Researcher: The surface this nanobody covers, on a thioredoxin family protein from Bacteroidota, is mostly loops, with a few helical residues.

The target is: MKWIELKEAGQLEAINKASSEKAQIIFKHSTQCNISADAMDEMNKMDAEAWYLDLLAHRDISNLIAEQYQIRHQSPQVLVIKNNEVVYHESHWRIKAEVIKEASAS

The starting binder is: QVKLEESGGGLVQAGGSLRLSCAASGSIDGIDYYGWFRQAPGKEREFVADIDTGDGRTYYADSVKGRFTIYRDNYKNTVYLQMNSLKPEDTAVYYCNAMDDEGDEEYWGQGTQVTVSS

The two are predicted to dock like this:
């Protein structure tokens, strides 16, 4: 897994644009939470690229994601974006690498 | 602060049923997730079932799907796990889990023993 920091609100526009050519993965993570650590271990099973959002540092960006895509915030949370739309999202211990890989394909 | 208290465990014969309860108290308004996990002696803790409090979606481990049902009673702030068609392999300590997504806080109960005899 290659993690790219999502630390500026302007990066959401770049993510949307890139999603027209390749599925984009956003992962919301809290460094103070065991559920987030377990979810990150699951994500690390993939050979893929994803946007890492530090929830403690960037709650403003987390709020923009929830508003922009109309997906209720959860922690941890993964979102898969294609063509400016969330085609898959999941949270907590339901986050599974194989499901994300399948949602990213096609 | 959130407190989770499990009850309803016990000894049951294979093929029998039990209902586990998880009573939640304290600052529970922020809880978005309740789950059940179990741990048998010498094994890793494993996921059993969960429920999302916002949309009511449930999810089950394959080993229990069709036999176990998770549900809530919002008036009692209680999450239940109905366990049917129990097998000796279901023997474990069962733990209730909750997550406050806005506060990034997770909570665990102390566990309740379920023993299924052959």
């Amino acid at each position: 897994m290659k993690w790219i920091e999502l630390k500026e609100a302007g990066q959401l526009e770049a993510i949307n644009k890139a999603s027209s050519e390749k599925a984009q993965i956003i992962f919301k993570h809290s460094t103070q939470c065991n559920i987030s650590a377990d979810a990150m271990d699951e994500m690390n099973k993939m050979d893929a690229e994803a946007w890492y959002l530090d929830l403690l540092a960037h709650r403003d960006i987390s709020n923009l994601i929830a508003e922009q895509y109309q997906i209720r915030h959860q922690s941890p949370q993964v979102l898969v974006i294609k063509n400016n739309e969330v085609v898959y999202h999941e949270s907590h211990w339901r986050i599974k690498a194989e499901v994300i890989k399948e949602a990213s394909a096609s | 602060q959130v407190k989770l208290e499990e009850s309803g465990g016990g000894l049951v014969q294979a093929g029998g049923s039990l209902r586990l309860s998880c009573a939640a108290s304290g600052s529970i308004d922020g809880i978005d997730y309740y789950g059940w996990f179990r741990q048998a002696p010498g094994k890793e803790r494993e996921f059993v079932a969960d429920i999302d409090t916002g949309d009511g979606r449930t999810y089950y481990a394959d080993s229990v799907k069709g036999r176990f049902t998770i549900y809530r009673d919002n008036y009692k702030n209680t999450v239940y796990l109905q366990m049917n068609s129990l097998k000796p392999e279901d023997t474990a300590v069962y733990y209730c889990n909750a997550m406050d997504d806005e506060g990034d806080e997770e909570y665990w109960g102390q566990g309740t023993q379920v023993t299924v005899s052959s």

Modeller: Every structure and binding outcome here is computed, not measured. Numbering runs sequentially along each chain, without an antibody scheme. Replacements are always in the binder, and each mutant is compared with the working design, the best so far.

Researcher: In CDR3, M99 rests on target C33 and I35, while D101 hydrogen-bonds to target S75 and H92. What about M to I at position 99 with D to Y at 101?

Modeller: The pair is predicted to strengthen binding and becomes the working design. I99 lies against target I35 and H92, and Y101 against H73. Added nonpolar contact may outweigh the lost hydrogen bonds, though neither replacement is isolated.

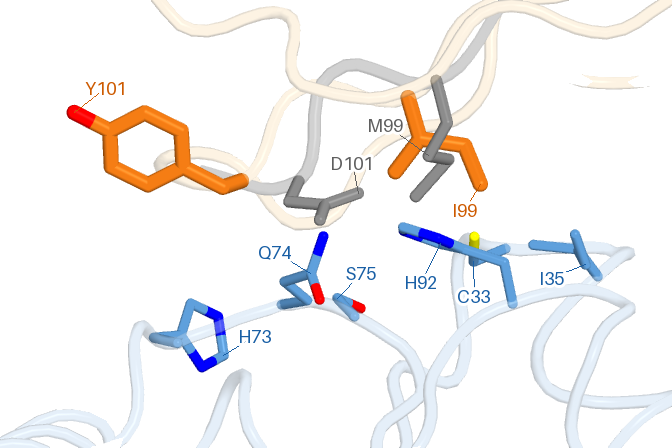
Positions 99 and 101 near target I35, H73 and H92, with old side chains gray, new ones orange and target residues blue. In every panel, a dashed line is a polar contact in that particular model; only those that persist from model to model count as bonds in the text.

Researcher: D32 in CDR1 forms a salt bridge with target R72. What does D to T at position 32 do?

Modeller: It is predicted to weaken binding. T32 hydrogen-bonds to target Q74, which probably cannot compensate for the lost charge pair.

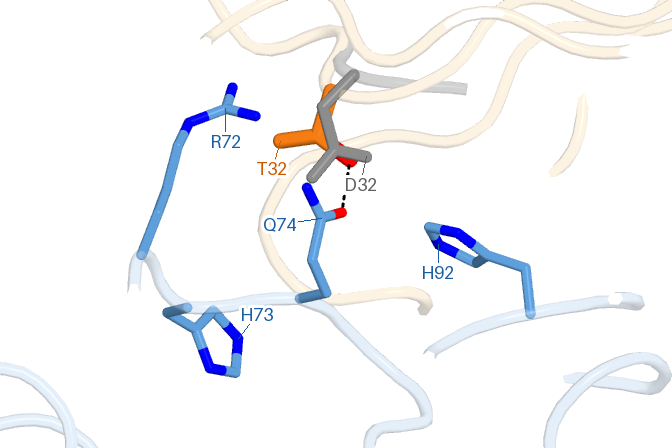
D to T at 32, near target R72 and Q74.

Researcher: Suppose that bridging aspartate changes from D to V at 32, with I to K at 99, beside target I35 and H92?

Modeller: Binding is predicted to weaken greatly, and no reliable pose emerges. Removing the bridge or putting a charge against nonpolar I35 could each contribute.

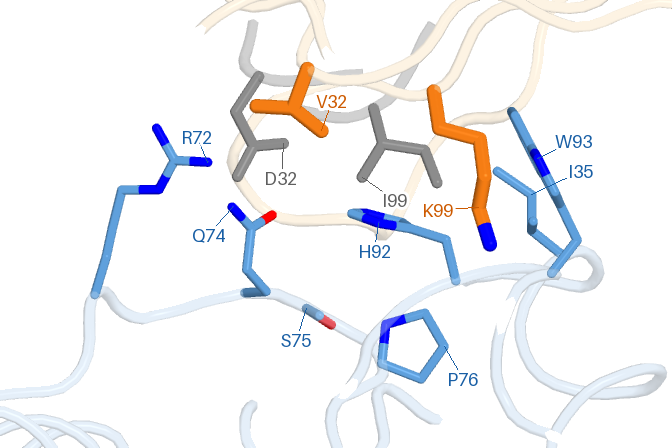
D to V at 32 and I to K at 99, with target I35, R72 and H92.

Researcher: Y59 in CDR2 leans on target R94, and G103 in CDR3 grazes target R59. How about Y to F at 59 and G to M at 103?

Modeller: This mutant is predicted to weaken binding sharply, with its placement uncertain. The loop may need glycine's flexibility, but the missing tyrosine hydroxyl could also matter.

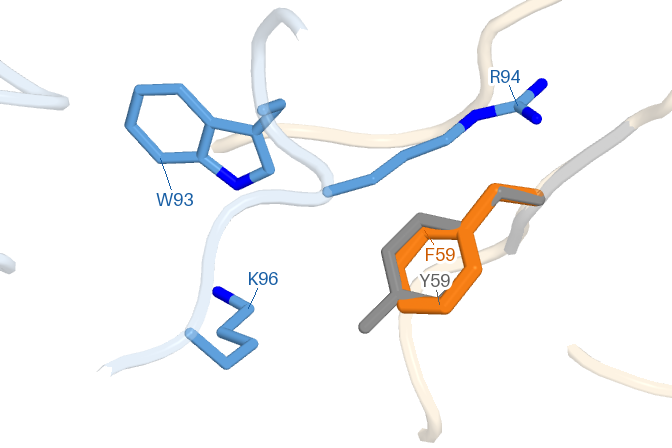
Y to F at 59, overlaid on the earlier design's pose, with target W93, R94 and K96.

Researcher: G54 in CDR2 only brushes target R72. What follows from G to K at position 54?

Modeller: Weaker binding is predicted. K54 lies against R72, plausibly an unfavorable meeting of positive charges, and binder Y101 loses contact with target H73.

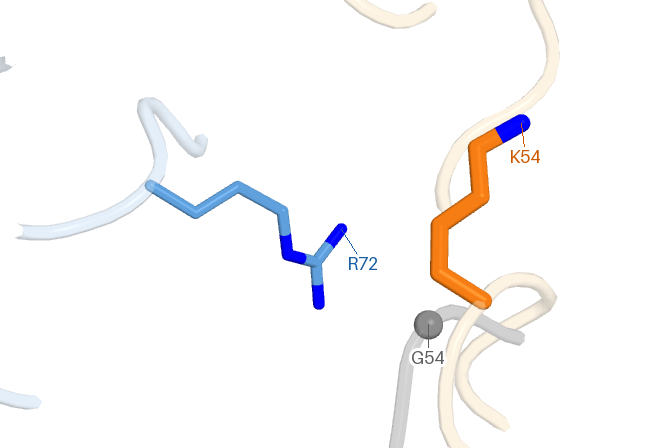
G to K at 54, beside target R72.

Researcher: D104 in CDR3 pairs with target R59 and hydrogen-bonds to S30, H73 and S75. And D to Y at position 104?

Modeller: That replacement is predicted to weaken binding. The ring contacts target L55, L56 and R59, with a hydrogen bond to R59, but apparently cannot replace the aspartate's salt bridge and polar network.

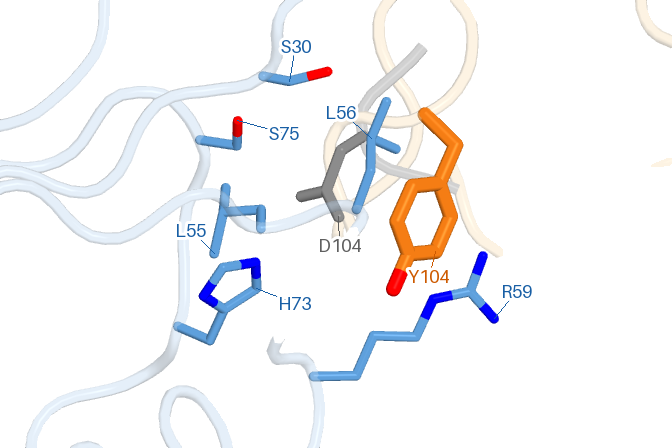
D to Y at 104, among target L55, L56, R59 and S75.

Researcher: Y33 touches target I35 and H92, D50 pairs with R94, and Y101 touches H73. What about Y to F at 33, D to E at 50 and Y to F at 101?

Modeller: Together they are predicted to weaken binding substantially. F101 keeps its contact, F33 shifts toward target Q74 and S91, and E50 reaches H92 and W93 instead of R94. Losing that salt bridge is one possible cause.

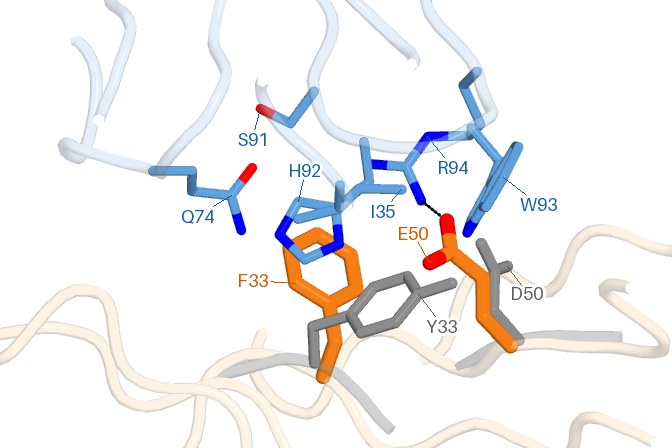
Y to F at 33 and D to E at 50, near target H92, W93 and R94.

Researcher: D55 in CDR2 also bridges to target R72. Does D to N at position 55 matter?

Modeller: It does, with binding predicted to weaken. N55 hardly reaches R72, and binder D32 loses its bridge too, suggesting that this replacement unsettles the acidic cluster around the arginine.

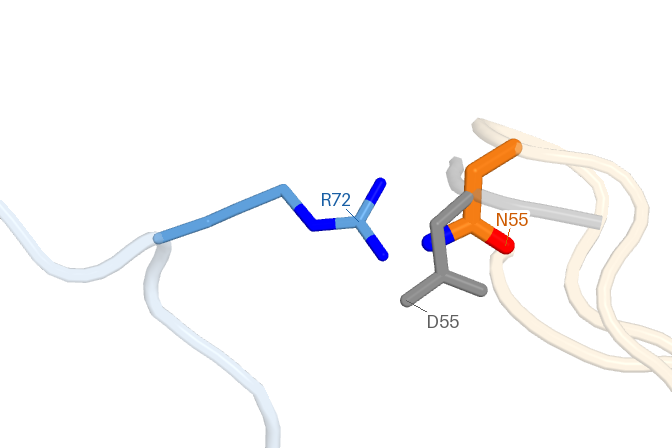
D to N at 55, beside target R72.

Researcher: Take D to N at 32, the partner of target R72, with Y to R at 33, which rests on target I35 and H92.

Modeller: They are predicted to weaken binding severely. N32 hydrogen-bonds to target Q74, and R33 to S91 and H92. However, R33 sits near positive target R94, and binder D52 switches from R72 to R94. Repulsion and lost R72 bridges probably both count.

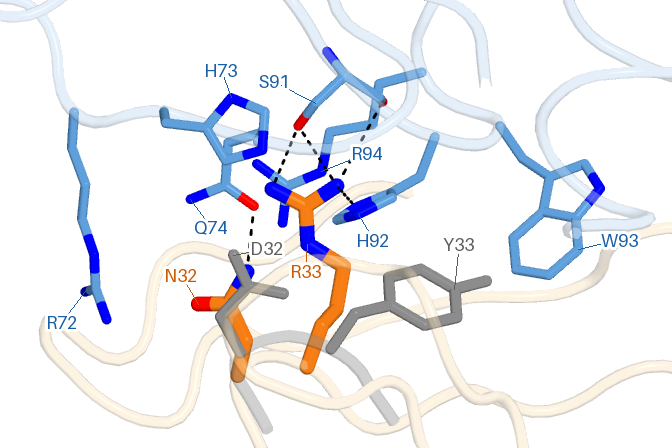
D to N at 32 and Y to R at 33, with target R72, H92 and R94.

Researcher: D52 engages target R72 and Q74. R57 pairs with target E90 and lies near R94, making a backbone hydrogen bond there. What of D to R at 52 and R to K at 57?

Modeller: The prediction is much weaker binding, without a dependable pose. Reversing the charge facing R72 is the likelier cause, although the replacements come together.

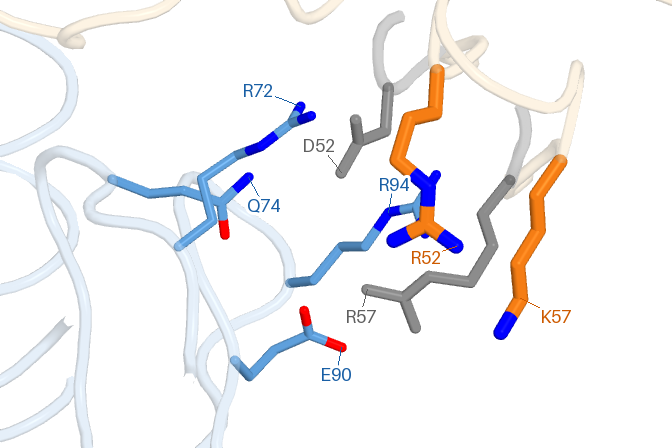
D to R at 52 and R to K at 57, with target R72, E90 and R94.

Researcher: And D to L at 32, opposite target R72, with G to E at 103, which skims target R59?

Modeller: This pair is predicted to weaken binding greatly, leaving no trustworthy complex. The lost aspartate again seems costly, and glutamate may strain the loop despite the nearby positive charge.

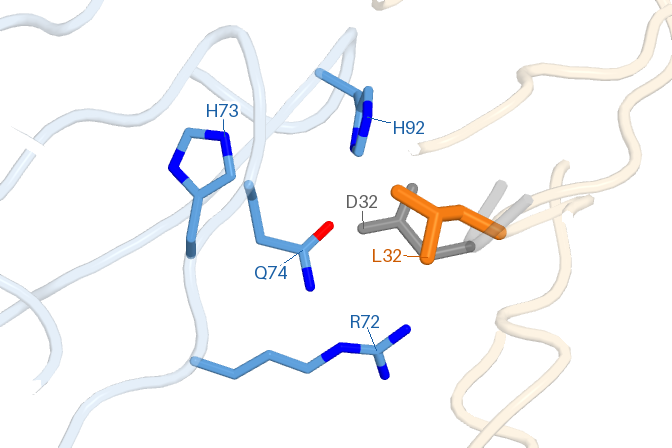
D to L at 32, near target R72 and Q74.

Researcher: E106 in CDR3 covers target C33, N34 and I35, hydrogen-bonding to the backbone of the latter two. What about E to D at position 106?

Modeller: Shortening it is predicted to strengthen binding, and the working design adopts it. D106 hydrogen-bonds to both the backbone and side chain of N34, and its own backbone bonds to that of target Q32. Binder F37 now reaches target I35, so the shorter acid may allow a closer fit.

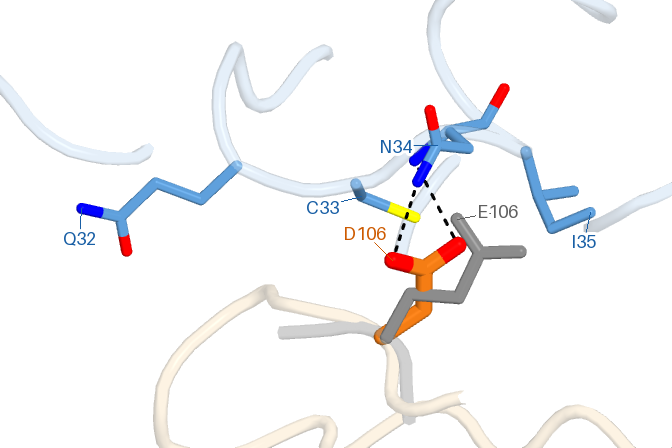
E to D at 106, along target Q32, C33, N34 and I35.

Researcher: I99 now touches target C33, I35, S75 and H92, Y101 meets H73, and D106 holds N34. Consider I to E at 99, Y to D at 101 and D to E at 106.

Modeller: A large weakening of binding is predicted. E99 retains only target C33, D101 keeps just a backbone bond to H73, and E106 reverses the previous gain. Charge at 99 probably suits this partly nonpolar patch poorly.

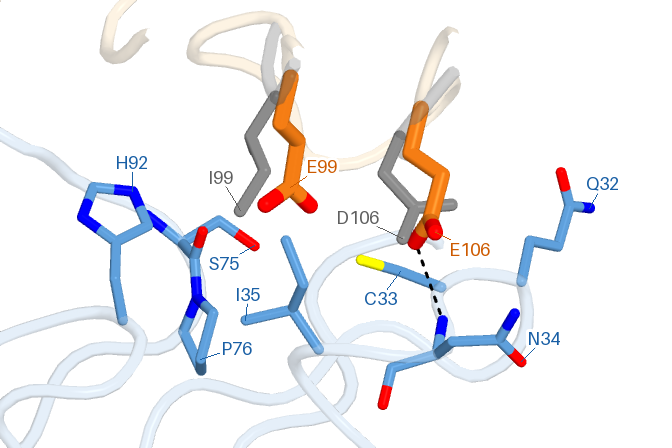
I to E at 99 and D to E at 106, near target C33, N34 and I35.

Researcher: Y59 lies on target W93, R94 and K96, G103 grazes Q32, L56 and R59, and D106 bonds to N34. What about Y to N at 59, G to S at 103 and D to L at 106?

Modeller: These are predicted to weaken binding markedly. N59 bonds to the target W93 backbone, S103 contributes little contact, and L106 rests on C33 and I35. The lost N34 hydrogen bonds and aromatic packing may share responsibility.

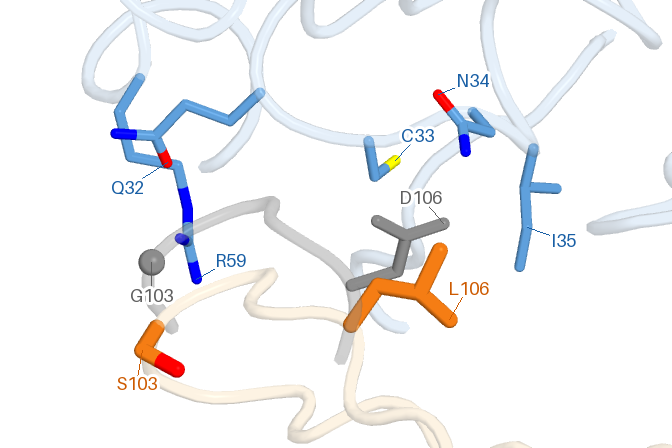
D to L at 106 and G to S at 103, with target Q32, N34 and R59.

Researcher: In the current model, G54 and D55 both only skirt target R72. How do G to I at 54 and D to T at 55 fare?

Modeller: They are predicted to strengthen binding, and both carry forward. I54 packs against R72, while T55 stays peripheral. Isoleucine may cover the arginine's hydrocarbon stem without lysine's repulsion, and D55 has no bridge left to lose, but their contributions cannot be separated.

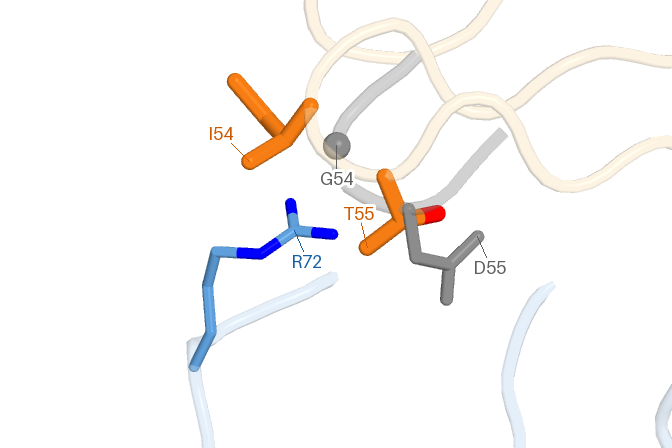
G to I at 54 and D to T at 55, beside target R72.

Researcher: I28 has no consistent target contact, R57 pairs with target E90 close to R94, and E105 touches Q32. What about I to V at 28, R to A at 57 and E to Y at 105?

Modeller: Binding is predicted to strengthen, so all three stay. V28 still makes no lasting contact, and Y105 rests on Q32. A57 gives up the E90 bridge but keeps the backbone bond to R94, perhaps relieving repulsion. CDR3 also gains backbone bonds to target H73 and S75. No single replacement can be credited.

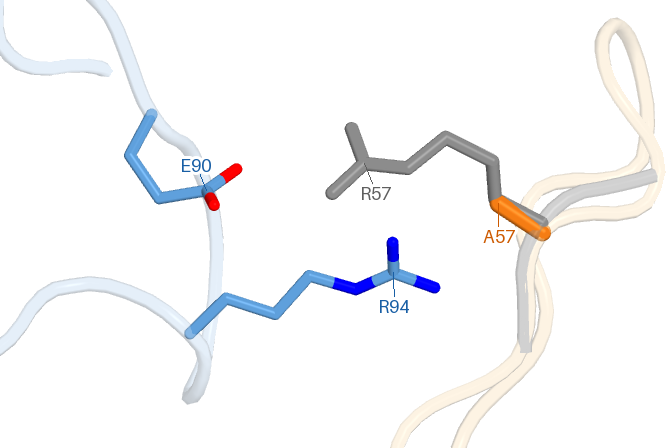
R to A at 57, with target E90 and R94.

Researcher: Which design is best overall?

Modeller: This last mutant, with a confidently modelled interface and far stronger predicted binding than the start.

Its sequence is: QVKLEESGGGLVQAGGSLRLSCAASGSVDGIDYYGWFRQAPGKEREFVADIDTITGATYYADSVKGRFTIYRDNYKNTVYLQMNSLKPEDTAVYYCNAIDYEGDYDYWGQGTQVTVSS

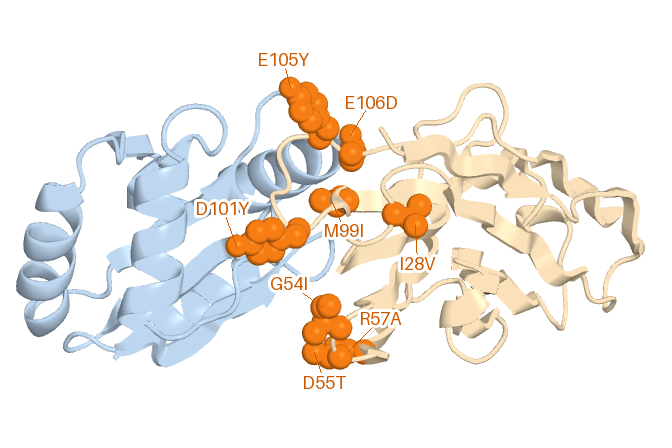
The whole final complex, with the target pale blue, the binder pale orange and changed side chains as orange spheres.

Researcher: What does this target want from a binder?

Modeller: The predictions favor aspartates facing its arginines: binder D32 and D52 at R72, D50 at R94, and D104 at target R59. They also favor a short acid at 106 for target N34. Around those anchors, the best model has nonpolar I99 on target C33 and I35, I54 on R72, a small residue at 57, and tyrosines at 33, 59, 101 and 105. Framework F37 and F47 cover target W93, and R45 pairs with target D38, though those positions are never varied.

The predictions disfavor removing the anchoring acids and adding positive charge near target R72 or R94. Charge at 99 and replacing G103 also look risky, although that evidence comes only from combined replacements.